# Side-chain changes in a minibinder against Kurthia RNA polymerase

The target is RNA polymerase from Kurthia, possibly a single domain of it.

Target sequence: MDNPHWQELLTTHTQKLLHISFLYVKDWHAAEDIVQDVFVKYFETYEQFRHESSVTTYLTRMTINRSKDYLKSFRYRTQQLTTYFTQSITTKDSLIINEEQNEIADAILALPLKYREPVILYFYEELTFHEIAVLLHLPESTVHYRFTQAKLKLREQIPEKEWGLLNHE

Starting binder sequence: SRREILRDLISPFLDELRESGISSDEDIEKLEEMLEILSSDGPISDETAREMVRFFFRVYFKFRRSLERRER

Folding the sequences together gives this model.
């Protein structure tokens, strides 16, 4: 039996999930491993979630959560490893996104994680500041402050004609 | 069914891999073996199915990355 749901998932959603994970972990191999784990988990639970209209939201949130778990493990491993440090990070040029999204993604990558995460959650998951605060276990005022600081830093990194993208509701 | 889903993922991808010339013979042979197992009537454990899915996605991501380099 043909299963167009899985083909559509692979062809249209994989790049979004990879891009989001990469914005967290800055490592394409890690992002691929994370998204691979997400698809494996969805495959294991497919019978419960097939025909669910919010599958994309479910997979995206799972991708974010696993990316955050990776960061906790990565920081621990980095503290335990020798000083040899490889910064030959593969660029995200392999992603198929428009030119404006590339410039914003690059600017987001330059942010410290504490400022970067609220931006990712707001723009890619379209969460309210309250929902972000709950997800991150932070006071809402702290989320609002960090988002404001992130927007200021992003404006420093992107062309003025694209500043409207930062003022979305 | 899980078996049917996994077969439907692998079969068209295998055709694409063969036409592309990008993937290694080892990856193609492994996917062919998996497809033979999925086409048989024998039971497949959850662990084996999971390993097949992981291998499929690993080759899939390698292939997409190689395709993007070629198209640049």
């Amino acid at each position: 039996m043909d299963n167009p749901h899985w083909q559509e998932l692979l062809t249209t959603h994989t790049q979004k999930l990879l891009h989001i994970s990469f914005l967290y972990v800055k490592d394409w191999h890690a992002a691929e491993d994370i998204v691979q784990d997400v698809f494996v988990k969805y495959f294991e639970t497919y019978e419960q979630f097939r025909h669910e209209s919010s599958v994309t939201t479910y997979l995206t949130r799972m991708t974010i959560n696993r990316s955050k778990d990776y960061l906790k493990s990565f920081r621990y491993r980095t503290q335990q490893l020798t000083t040899y440090f490889t910064q030959s990070i593969t660029t995200k040029d392999s992603l198929i996104i428009n030119e404006e999204q590339n410039e914003i993604a690059d600017a987001i990558l330059a942010l410290p994680l504490k400022y970067r995460e609220p931006v990712i959650l707001y723009f890619y998951e379209e969460l309210t500041f309250h929902e972000i605060a709950v997800l991150l276990h932070l006071p809402e005022s702290t989320v609002h402050y960090r988002f404001t600081q992130a927007k200021l830093k992003l404006r420093e990194q992107i062309p003025e004609k694209e500043w409207g993208l930062l003022n979305h509701e | 069914s899980r078996r049917e889903i996994l077969r439907d993922l692998i079969s068209p991808f295998l055709d694409e891999l063969r036409e592309s010339g990008i993937s290694s013979d080892e990856d193609i042979e492994k996917l062919e073996e998996m497809l033979e197992i999925l086409s048989s009537d024998g039971p497949i454990s959850d662990e084996t199915a999971r390993e097949m899915v992981r291998f499929f996605f690993r080759v899939y991501f390698k292939f997409r990355r190689s395709l993007e380099r070629r198209e640049r």

Structures and outcomes alike are computed here: every gain, loss or absence of effect is an estimate, not a measurement.

## Arg58→Lys with Arg72→Gln

In the starting binder, Arg58 sits on helix 3 and only grazes the target's Gln36. Arg72, in the loop at the chain's end, lies against the target's Asp93. Is it true, as my colleague thinks, that the Arg58→Lys, Arg72→Gln variant is predicted to bind the target more poorly than the starting design? I would value your opinion.

Result: No, it is predicted to bind more strongly, by a plain margin, and both changes are carried forward. Lys58 now makes a backbone hydrogen bond to the target's Gln36, while Gln72 comes only lightly near Ile96. Elsewhere, the binder's Arg54 gains contact with Gln36, and its Glu68 gains a hydrogen bond to Gln15. Lysine keeps the positive charge at 58, which may be why that swap is tolerated, but the two changes cannot be credited separately.

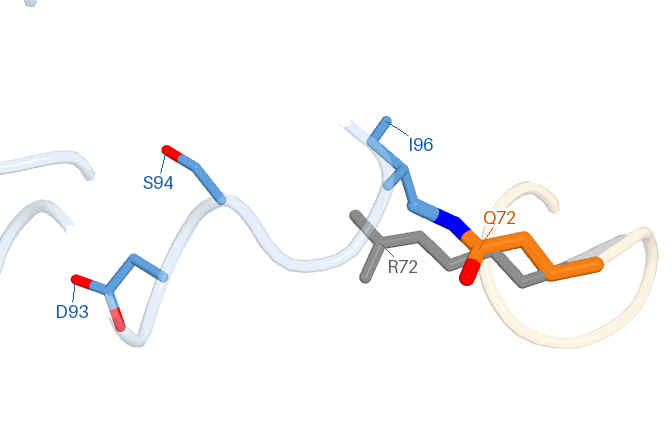
Arg72→Gln near the target's Asp93, Ser94 and Ile96, with the old side chain in gray, the new one in orange and the target's residues in blue. Only one of the repeated predictions is pictured each time, with dashes for its possible hydrogen bonds; the text follows the consensus of the predictions, so the two can differ.

## Ala49→Tyr with Phe61→Lys

Both positions are on the binder's helix 3. Ala49 is small and just reaches the target's Phe43. Phe61 lies against a broad patch of the target: Thr14, Leu18, Glu32, Val35 and Gln36. Would this variant be predicted to be a stronger or a weaker candidate for binding the target?

Result: Weaker, it seems, and by a large margin, so the running best stands. The model finds no placement on the target that can be trusted, so there are no new contacts to read. A likely contributor is Lys61, which puts a charge where an aromatic ring had met Leu18 and Val35, though Tyr49 arrived with it and may share the blame.

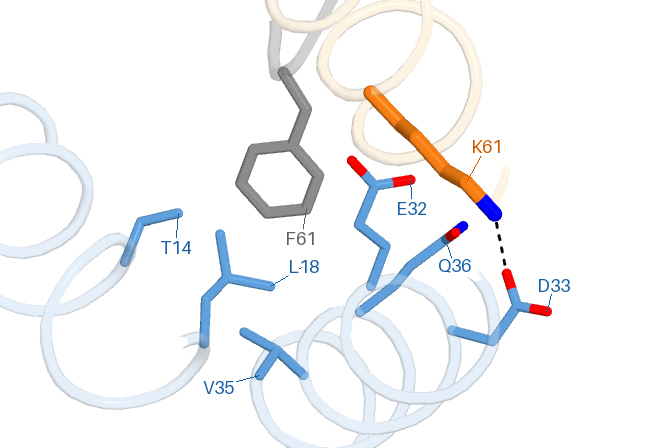
Phe61→Lys near the target's Thr14, Leu18, Glu32, Asp33, Val35 and Gln36.

## Arg2→Ser with Val53→Glu

Arg2, on the binder's helix 1, packs against the target's Phe43, and its side chain hydrogen-bonds to the backbone of Glu44. Val53, on helix 3, touches the target's Val40 and Phe43. Would one anticipate this variant to bind the target less well than the running best?

Result: Yes, weaker binding is predicted, by a plain margin, and neither change is kept. Ser2 hardly reaches Phe43 or Glu44, and Glu53 keeps Val40 but loses Phe43. The binder's Leu9, Pro12 and Glu16 pick up contacts with Phe43 or Gln7, while Ile5 loses Tyr46, Leu6 loses Phe43 and Asp8 loses a backbone hydrogen bond to Gln7. Serine is probably too short to replace arginine here, but the share owed to each change is unknown.

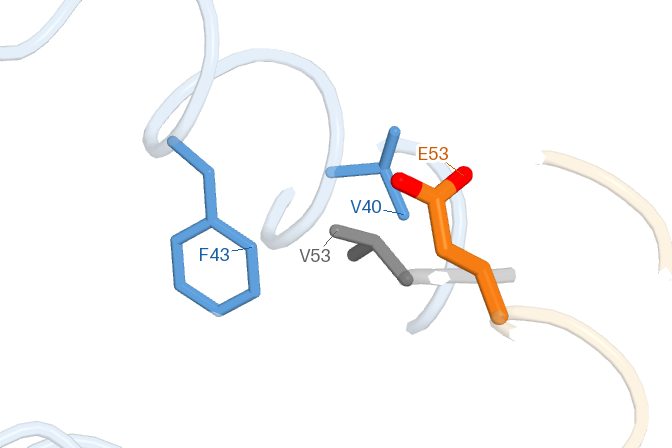
Val53→Glu near the target's Val40 and Phe43.

## Glu4→Asp, Ala49→Val and Phe61→Lys

Glu4, on the binder's helix 1, rests against the target's Met1. Ala49 again just reaches Phe43, and Phe61 covers Thr14, Leu18, Glu32, Val35 and Gln36. If the binder carried these three changes, would its predicted binding to the target get stronger?

Result: No, it is predicted to weaken instead, and greatly; the running best is unchanged. Once more the modelled complex has no dependable arrangement. Lys61 is common to this variant and the earlier one with Tyr49, which fits the idea that a charge is unwelcome there, yet position 49 was altered both times too, so the case is not closed.

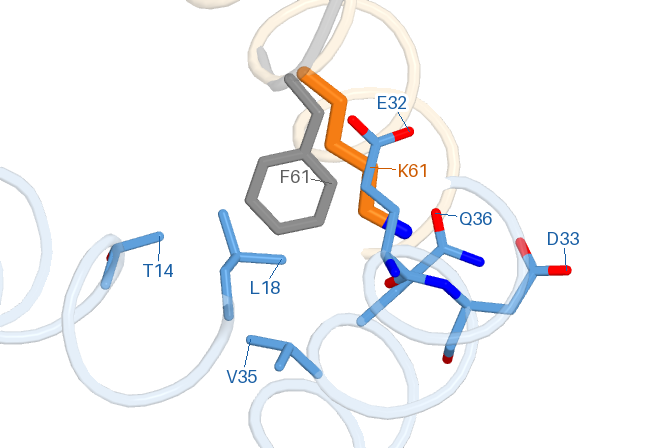
Phe61→Lys near the target's Thr14, Leu18, Glu32, Asp33, Val35 and Gln36, with the variant laid onto the earlier design's pose.

## Ile5→Val with Arg54→Glu

Ile5, on helix 1, nestles against the target's Trp6, Phe43 and Tyr46. Arg54, on helix 3, touches the target's Gln36 and forms a salt bridge with Asp37. Would you please tell me where this variant is predicted to stand relative to the running best in terms of binding the target?

Result: Ahead of the reference, by a plain predicted margin, so Val5 and Glu54 are carried forward. Val5 keeps all three of the old contacts. Glu54 cannot pair with the acidic Asp37 and instead lies against Val40. The binder's Phe61 gains Phe39, while Glu68 loses its hydrogen bond to Gln15. With a salt bridge gone, the contacts do not explain the gain, and the two changes are not separated.

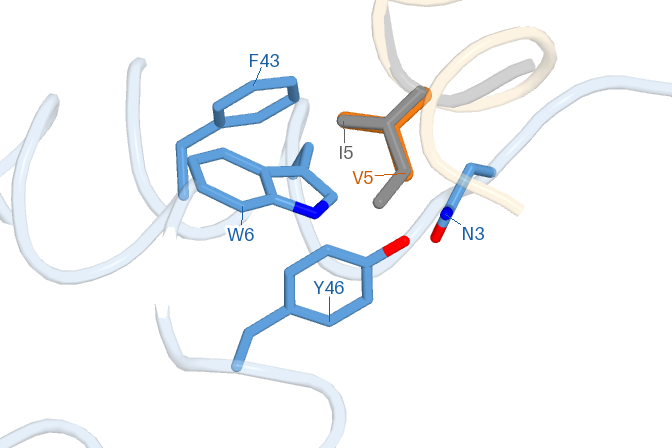
Ile5→Val near the target's Asn3, Trp6, Phe43 and Tyr46.

## Val5→Ile with Glu54→Met

Val5 of the running best touches the target's Trp6, Phe43 and Tyr46, and Glu54 lies against Val40. Is it true, as my colleague thinks, that this variant is predicted to bind the target more poorly than the running best? I would value your opinion.

Result: No, predicted binding is comparable, and the running best keeps Val5 and Glu54. Ile5 meets the same three target residues, and Met54 still rests on Val40. Valine and isoleucine are both greasy and differ little in size, which probably explains why the contacts at position 5 hold.

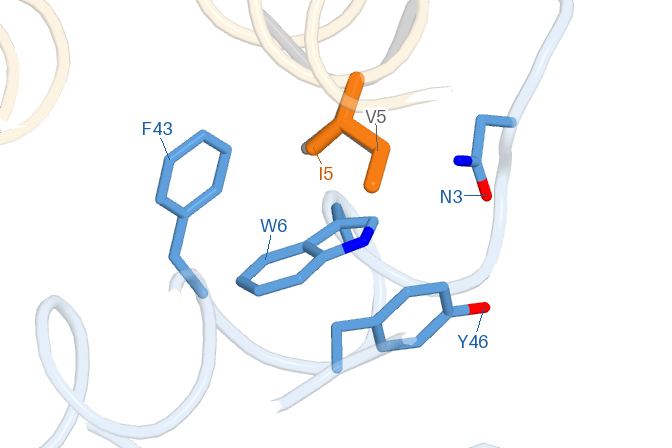
Val5→Ile near the target's Asn3, Trp6, Phe43 and Tyr46.

## Leu6→Lys with Phe56→Tyr

Leu6, on the binder's helix 1, packs against the target's Phe43. Phe56, on helix 3, packs against Leu10. Would this variant be predicted to be a stronger or a weaker candidate for binding the target?

Result: Weaker, it seems, by a large margin, and neither change is kept. Lys6 is scarcely in touch with Phe43, and Tyr56 has no lasting contact with the target. The binder's Arg2, Glu54 and Phe61 also lose contacts with Phe43, Val40 and Gln36 respectively; Tyr60 gains Thr14 and Glu68 gains Leu95. Both changes add polarity at greasy contacts, a plausible reason for the loss, but they cannot be told apart.

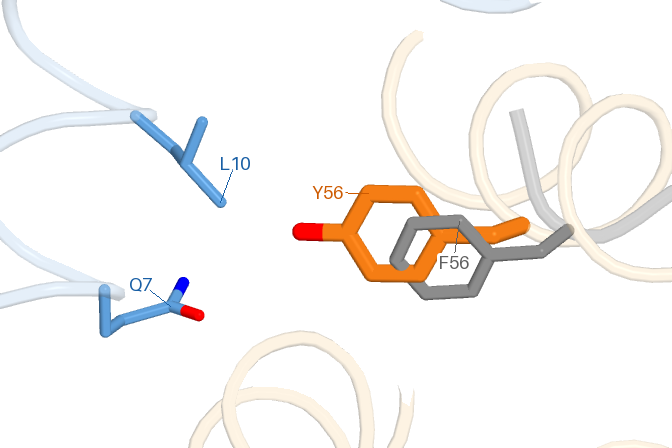
Phe56→Tyr near the target's Gln7 and Leu10.

## Val5→Ile, Arg50→Lys and Glu68→Ala

Val5 sits against Trp6, Phe43 and Tyr46 of the target. Arg50, on helix 3, touches Val40 and forms a salt bridge with Glu44. Glu68, near the end of that helix, only skims Gln15 and Ser94. Would one anticipate this variant to bind the target less well than the running best?

Result: No, comparable binding is predicted, and the running best stays as it was. Ile5 repeats valine's contacts, Lys50 keeps both Val40 and the salt bridge with Glu44, and Ala68 settles against Leu95. Lysine carries the same positive charge as arginine, which likely preserves the pairing with the acidic Glu44.

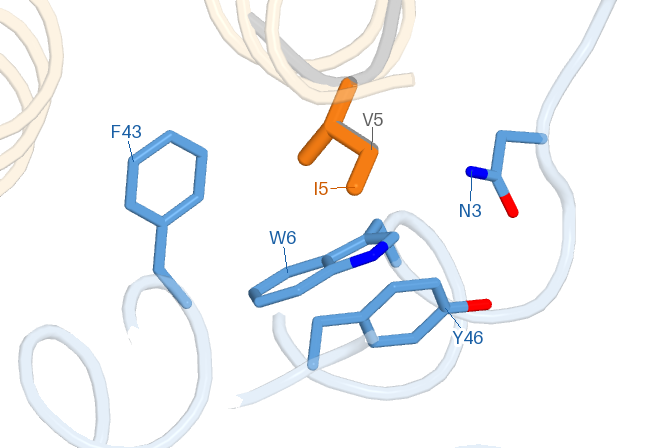
Val5→Ile near the target's Asn3, Trp6, Phe43 and Tyr46.

## Val5→Ile, Glu54→Met and Phe61→Pro

The first two changes return, now joined by a third. Val5 touches Trp6, Phe43 and Tyr46 of the target; Glu54 touches Val40; Phe61 spans Thr14, Leu18, Glu32, Val35, Gln36 and Phe39. If the binder carried all three, would its predicted binding to the target get stronger?

Result: Yes, it is predicted to get stronger, by a plain margin, and all three changes are carried forward. Ile5 adds Asp2 to its contacts, and Met54 adds a backbone hydrogen bond to Gln36 while keeping Val40. Pro61 retains only Leu18 and Val35. The binder's Leu9 gains Gln7, and Phe57 gains Val40 and Phe43; Leu6 loses Phe43, Arg50 loses Val40, and Arg64 loses a hydrogen bond to Gln15. Since the first two changes alone left the prediction level, the gain points to Pro61. Why is less clear: proline is unusual within a helix, and it touches less of the target than phenylalanine did.

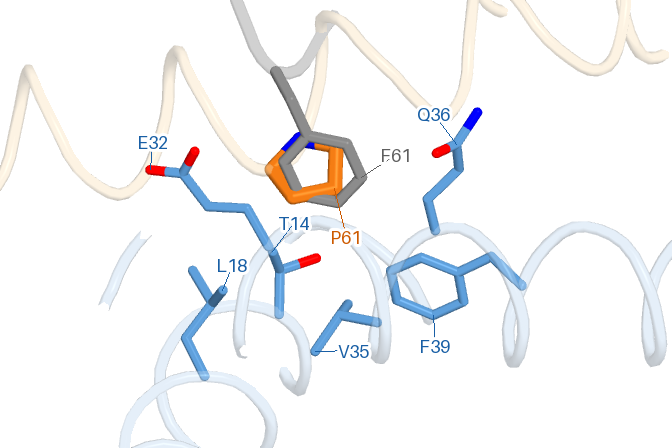
Phe61→Pro near the target's Thr14, Leu18, Glu32, Val35, Gln36 and Phe39.

## Pro61→Asp with Arg65→Ile

Pro61 touches the target's Leu18 and Val35. One turn further along helix 3, Arg65 lies against Trp28. Would you please tell me where this variant is predicted to stand relative to the running best in terms of binding the target?

Result: Behind the reference, by a large predicted margin; Pro61 and Arg65 stay. The prediction no longer yields a believable complex. Asp61 would set a charge against greasy Leu18 and Val35, a likely handicap, though Ile65 also removes a positive charge and may matter as much.

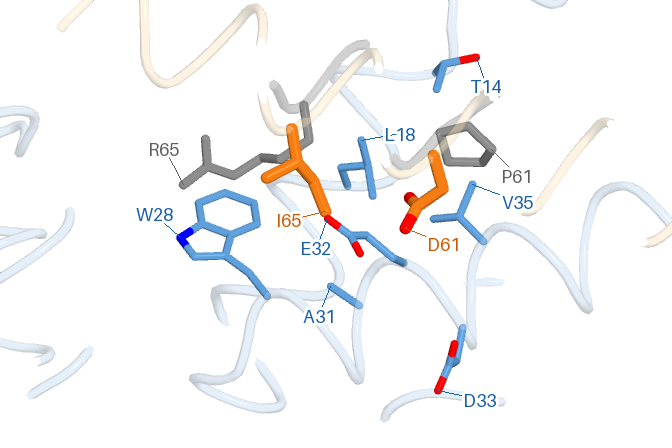
Pro61→Asp and Arg65→Ile near the target's Thr14, Leu18, Trp28, Ala31, Glu32, Asp33 and Val35, with the variant laid onto the earlier design's pose.

## Asp8→Leu, Pro12→Thr and Phe57→Asn

On the binder's helix 1, Asp8 rests against the target's Asn3 and Pro12 just brushes Gln7. On helix 3, Phe57 meets Leu10, Gln36, Phe39, Val40 and Phe43. Is it true, as my colleague thinks, that this variant is predicted to bind the target more poorly than the running best? I would value your opinion.

Result: Yes, your colleague is right as far as the prediction goes, and the drop is large. The running best is kept, and the variant has no reliable modelled position. Asparagine is smaller and more polar than phenylalanine, so it probably cannot fill Phe57's place among those greasy residues, but the other two changes are not cleared.

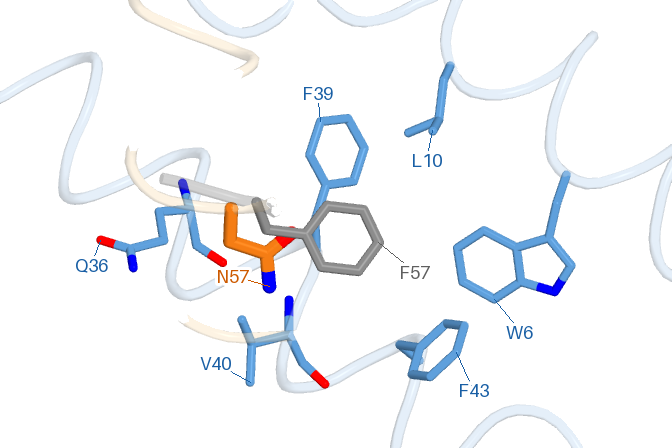
Phe57→Asn near the target's Trp6, Leu10, Gln36, Phe39, Val40 and Phe43, with the variant laid onto the earlier design's pose.

## Asp8→Glu, Val53→Ile and Glu68→Lys

Asp8 touches the target's Asn3, and Val53 touches Val40 and Phe43. Glu68 now packs against Gln15 and hydrogen-bonds to His19. Would this variant be predicted to be a stronger or a weaker candidate for binding the target?

Result: Weaker, it seems, by a large margin, and none of the changes is kept. The model is unsure how the partners would meet. Two of the swaps are conservative, while Lys68 reverses a charge; even so, nothing in the contacts shows which one is responsible.

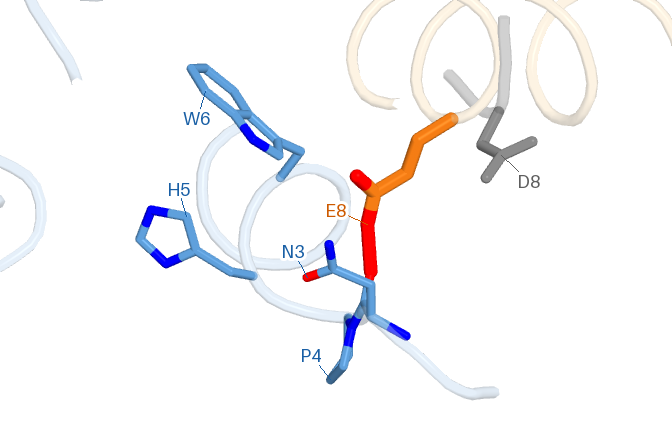
Asp8→Glu near the target's Asn3, Pro4, His5 and Trp6.

## Pro61→Arg, Arg65→Lys and Arg69→Ile

All three positions are on the binder's helix 3. Pro61 touches the target's Leu18 and Val35, Arg65 touches Trp28, and Arg69 has no lasting contact. Would one anticipate this variant to bind the target less well than the running best?

Result: Yes, much weaker binding is predicted, and the running best holds. No interface emerges with any certainty. As with lysine and aspartate before it, a charged side chain at 61 faces greasy neighbors, which may be the trouble, though here too it came with company.

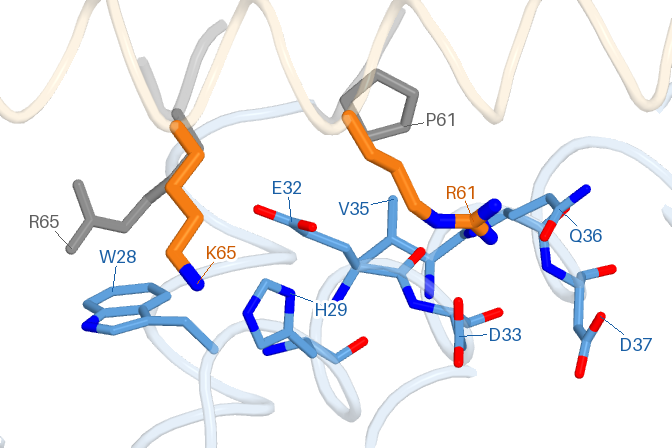
Pro61→Arg and Arg65→Lys near the target's Trp28, His29, Glu32, Asp33, Val35, Gln36 and Asp37, with the variant laid onto the earlier design's pose.

## Lys58→Asn, Lys62→Val and Arg64→Tyr

These also lie on helix 3. Lys58 comes just within reach of the target's Gln36, Lys62 lies against Glu32, and Arg64 against Thr14. If the binder carried these changes, would its predicted binding to the target get stronger?

Result: No, it is predicted to weaken instead, and greatly, so all three residues stay. The computed complex is too uncertain to describe. The variant strips out three positive charges, one of them beside the acidic Glu32, and that may well hurt, but no single change is isolated.

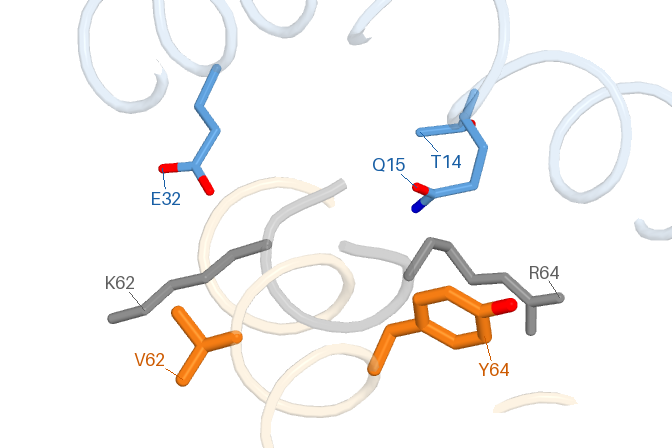
Arg64→Tyr and Lys62→Val near the target's Thr14, Gln15 and Glu32.

## Asp8→Tyr with Arg69→Asn

Asp8, on helix 1, touches the target's Asn3; Arg69, on helix 3, has no steady partner there. Would you please tell me where this variant is predicted to stand relative to the running best in terms of binding the target?

Result: Behind the reference, by a large predicted margin, and neither change is kept. No convincing docked structure comes out. Suspicion falls on Tyr8, a bulky ring in place of a small acid at a contact, but that is an inference, since the two changes came together.

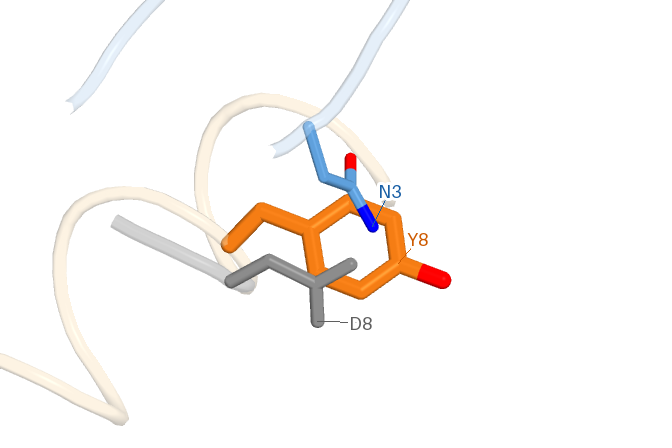
Asp8→Tyr near the target's Asn3.

## Asp8→His, Met54→Arg and Lys58→Arg

Asp8 touches the target's Asn3. Met54 packs against Val40 and makes a backbone hydrogen bond to Gln36, which Lys58 only skirts. Is it true, as my colleague thinks, that this variant is predicted to bind the target more poorly than the running best? I would value your opinion.

Result: Yes, your colleague's view matches the prediction, and the loss is large; the running best remains. The model commits to no arrangement. The starting design had arginine at both 54 and 58, so neither is ruled out in every setting. His8 gives up an acidic side chain, one possible cause, but the contacts do not settle it.

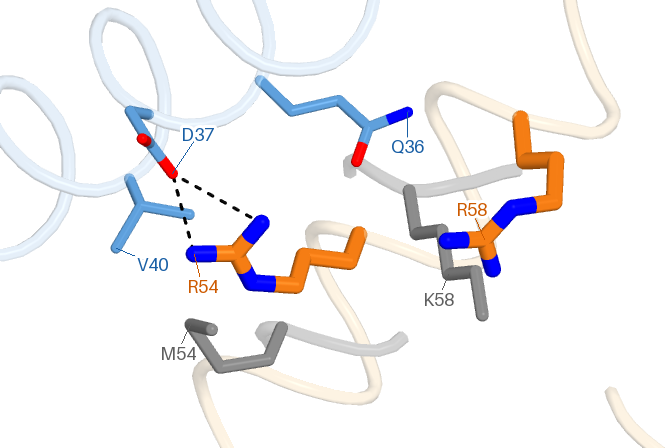
Met54→Arg and Lys58→Arg near the target's Gln36, Asp37 and Val40.

## Phe57→Trp with Lys58→Leu

Phe57 touches the target's Leu10, Gln36, Phe39, Val40 and Phe43, and its neighbor Lys58 lightly meets Gln36. Would this variant be predicted to be a stronger or a weaker candidate for binding the target?

Result: Weaker, it seems, by a large margin, and neither change is kept. The model offers no pose worth reading. Tryptophan is larger than phenylalanine and may not fit among so many neighbors, but Leu58 also drops a positive charge, so the cause stays open.

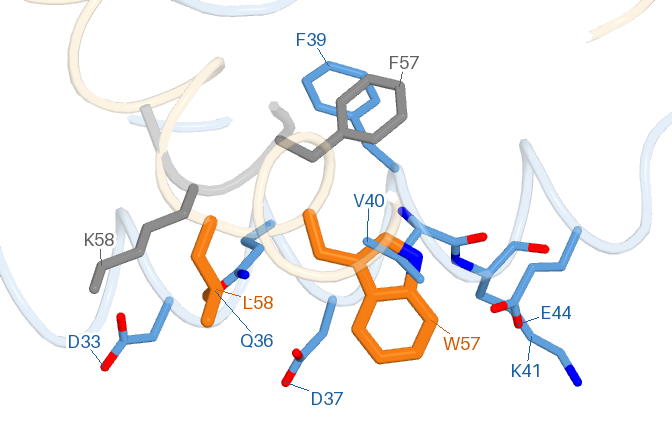
Phe57→Trp and Lys58→Leu near the target's Asp33, Gln36, Asp37, Phe39, Val40, Lys41 and Glu44, with the variant laid onto the earlier design's pose.

## The overall best

The best design is the variant that brought in Ile5, Met54 and Pro61. It differs from the starting binder by Arg54→Met, Arg58→Lys, Phe61→Pro and Arg72→Gln, since position 5 has returned to isoleucine. It is predicted to bind far better than the start, and its modelled interface is confident.

Final binder sequence: SRREILRDLISPFLDELRESGISSDEDIEKLEEMLEILSSDGPISDETAREMVMFFFKVYPKFRRSLERREQ

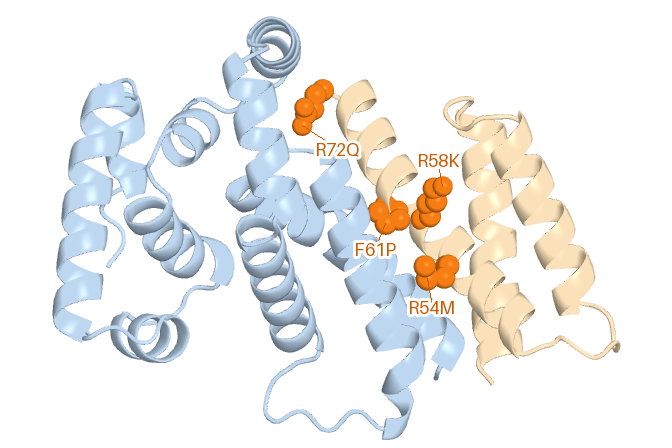
The whole final complex, with the target in pale blue, the binder in pale orange, and the side chains that differ from the start as orange spheres.

## What this target wants from a binder

The predictions favor a greasy core on two binder helices. On helix 1, position 5 wants a branched greasy side chain against the target's Trp6, Phe43 and Tyr46; isoleucine and valine serve about equally. Leu9 adds contacts with Trp6, Gln7 and Leu10, though it was never varied. On helix 3, Val53, Phe56 and Phe57 meet the target's Leu10, Phe39, Val40 and Phe43. Every variant that altered one of these three fell, always alongside other changes, so keeping them is the safer course.

Position 61 is the clearest lesson. Proline there is favored over phenylalanine, while lysine, aspartate and arginine all appeared in variants predicted to be far worse. A charge beside Leu18 and Val35 is best avoided, with the caution that each came with other changes.

Around that core, the predictions favor positive charge facing the target's acids: arginine or lysine at 50 for Glu44, and lysine at 62 near Glu32. Arg2 appears useful for its hydrogen bonds to the target's backbone at Phe43 and Glu44. Position 54 is more forgiving, since glutamate and methionine came out level when swapped together with valine and isoleucine at 5.

Asp8 deserves caution. Leucine, glutamate, tyrosine and histidine there all went with large predicted losses, never alone, so the predictions favor leaving it as it is. Lys58 is similar: asparagine, arginine and leucine each appeared in failing variants, though arginine was present in the starting design.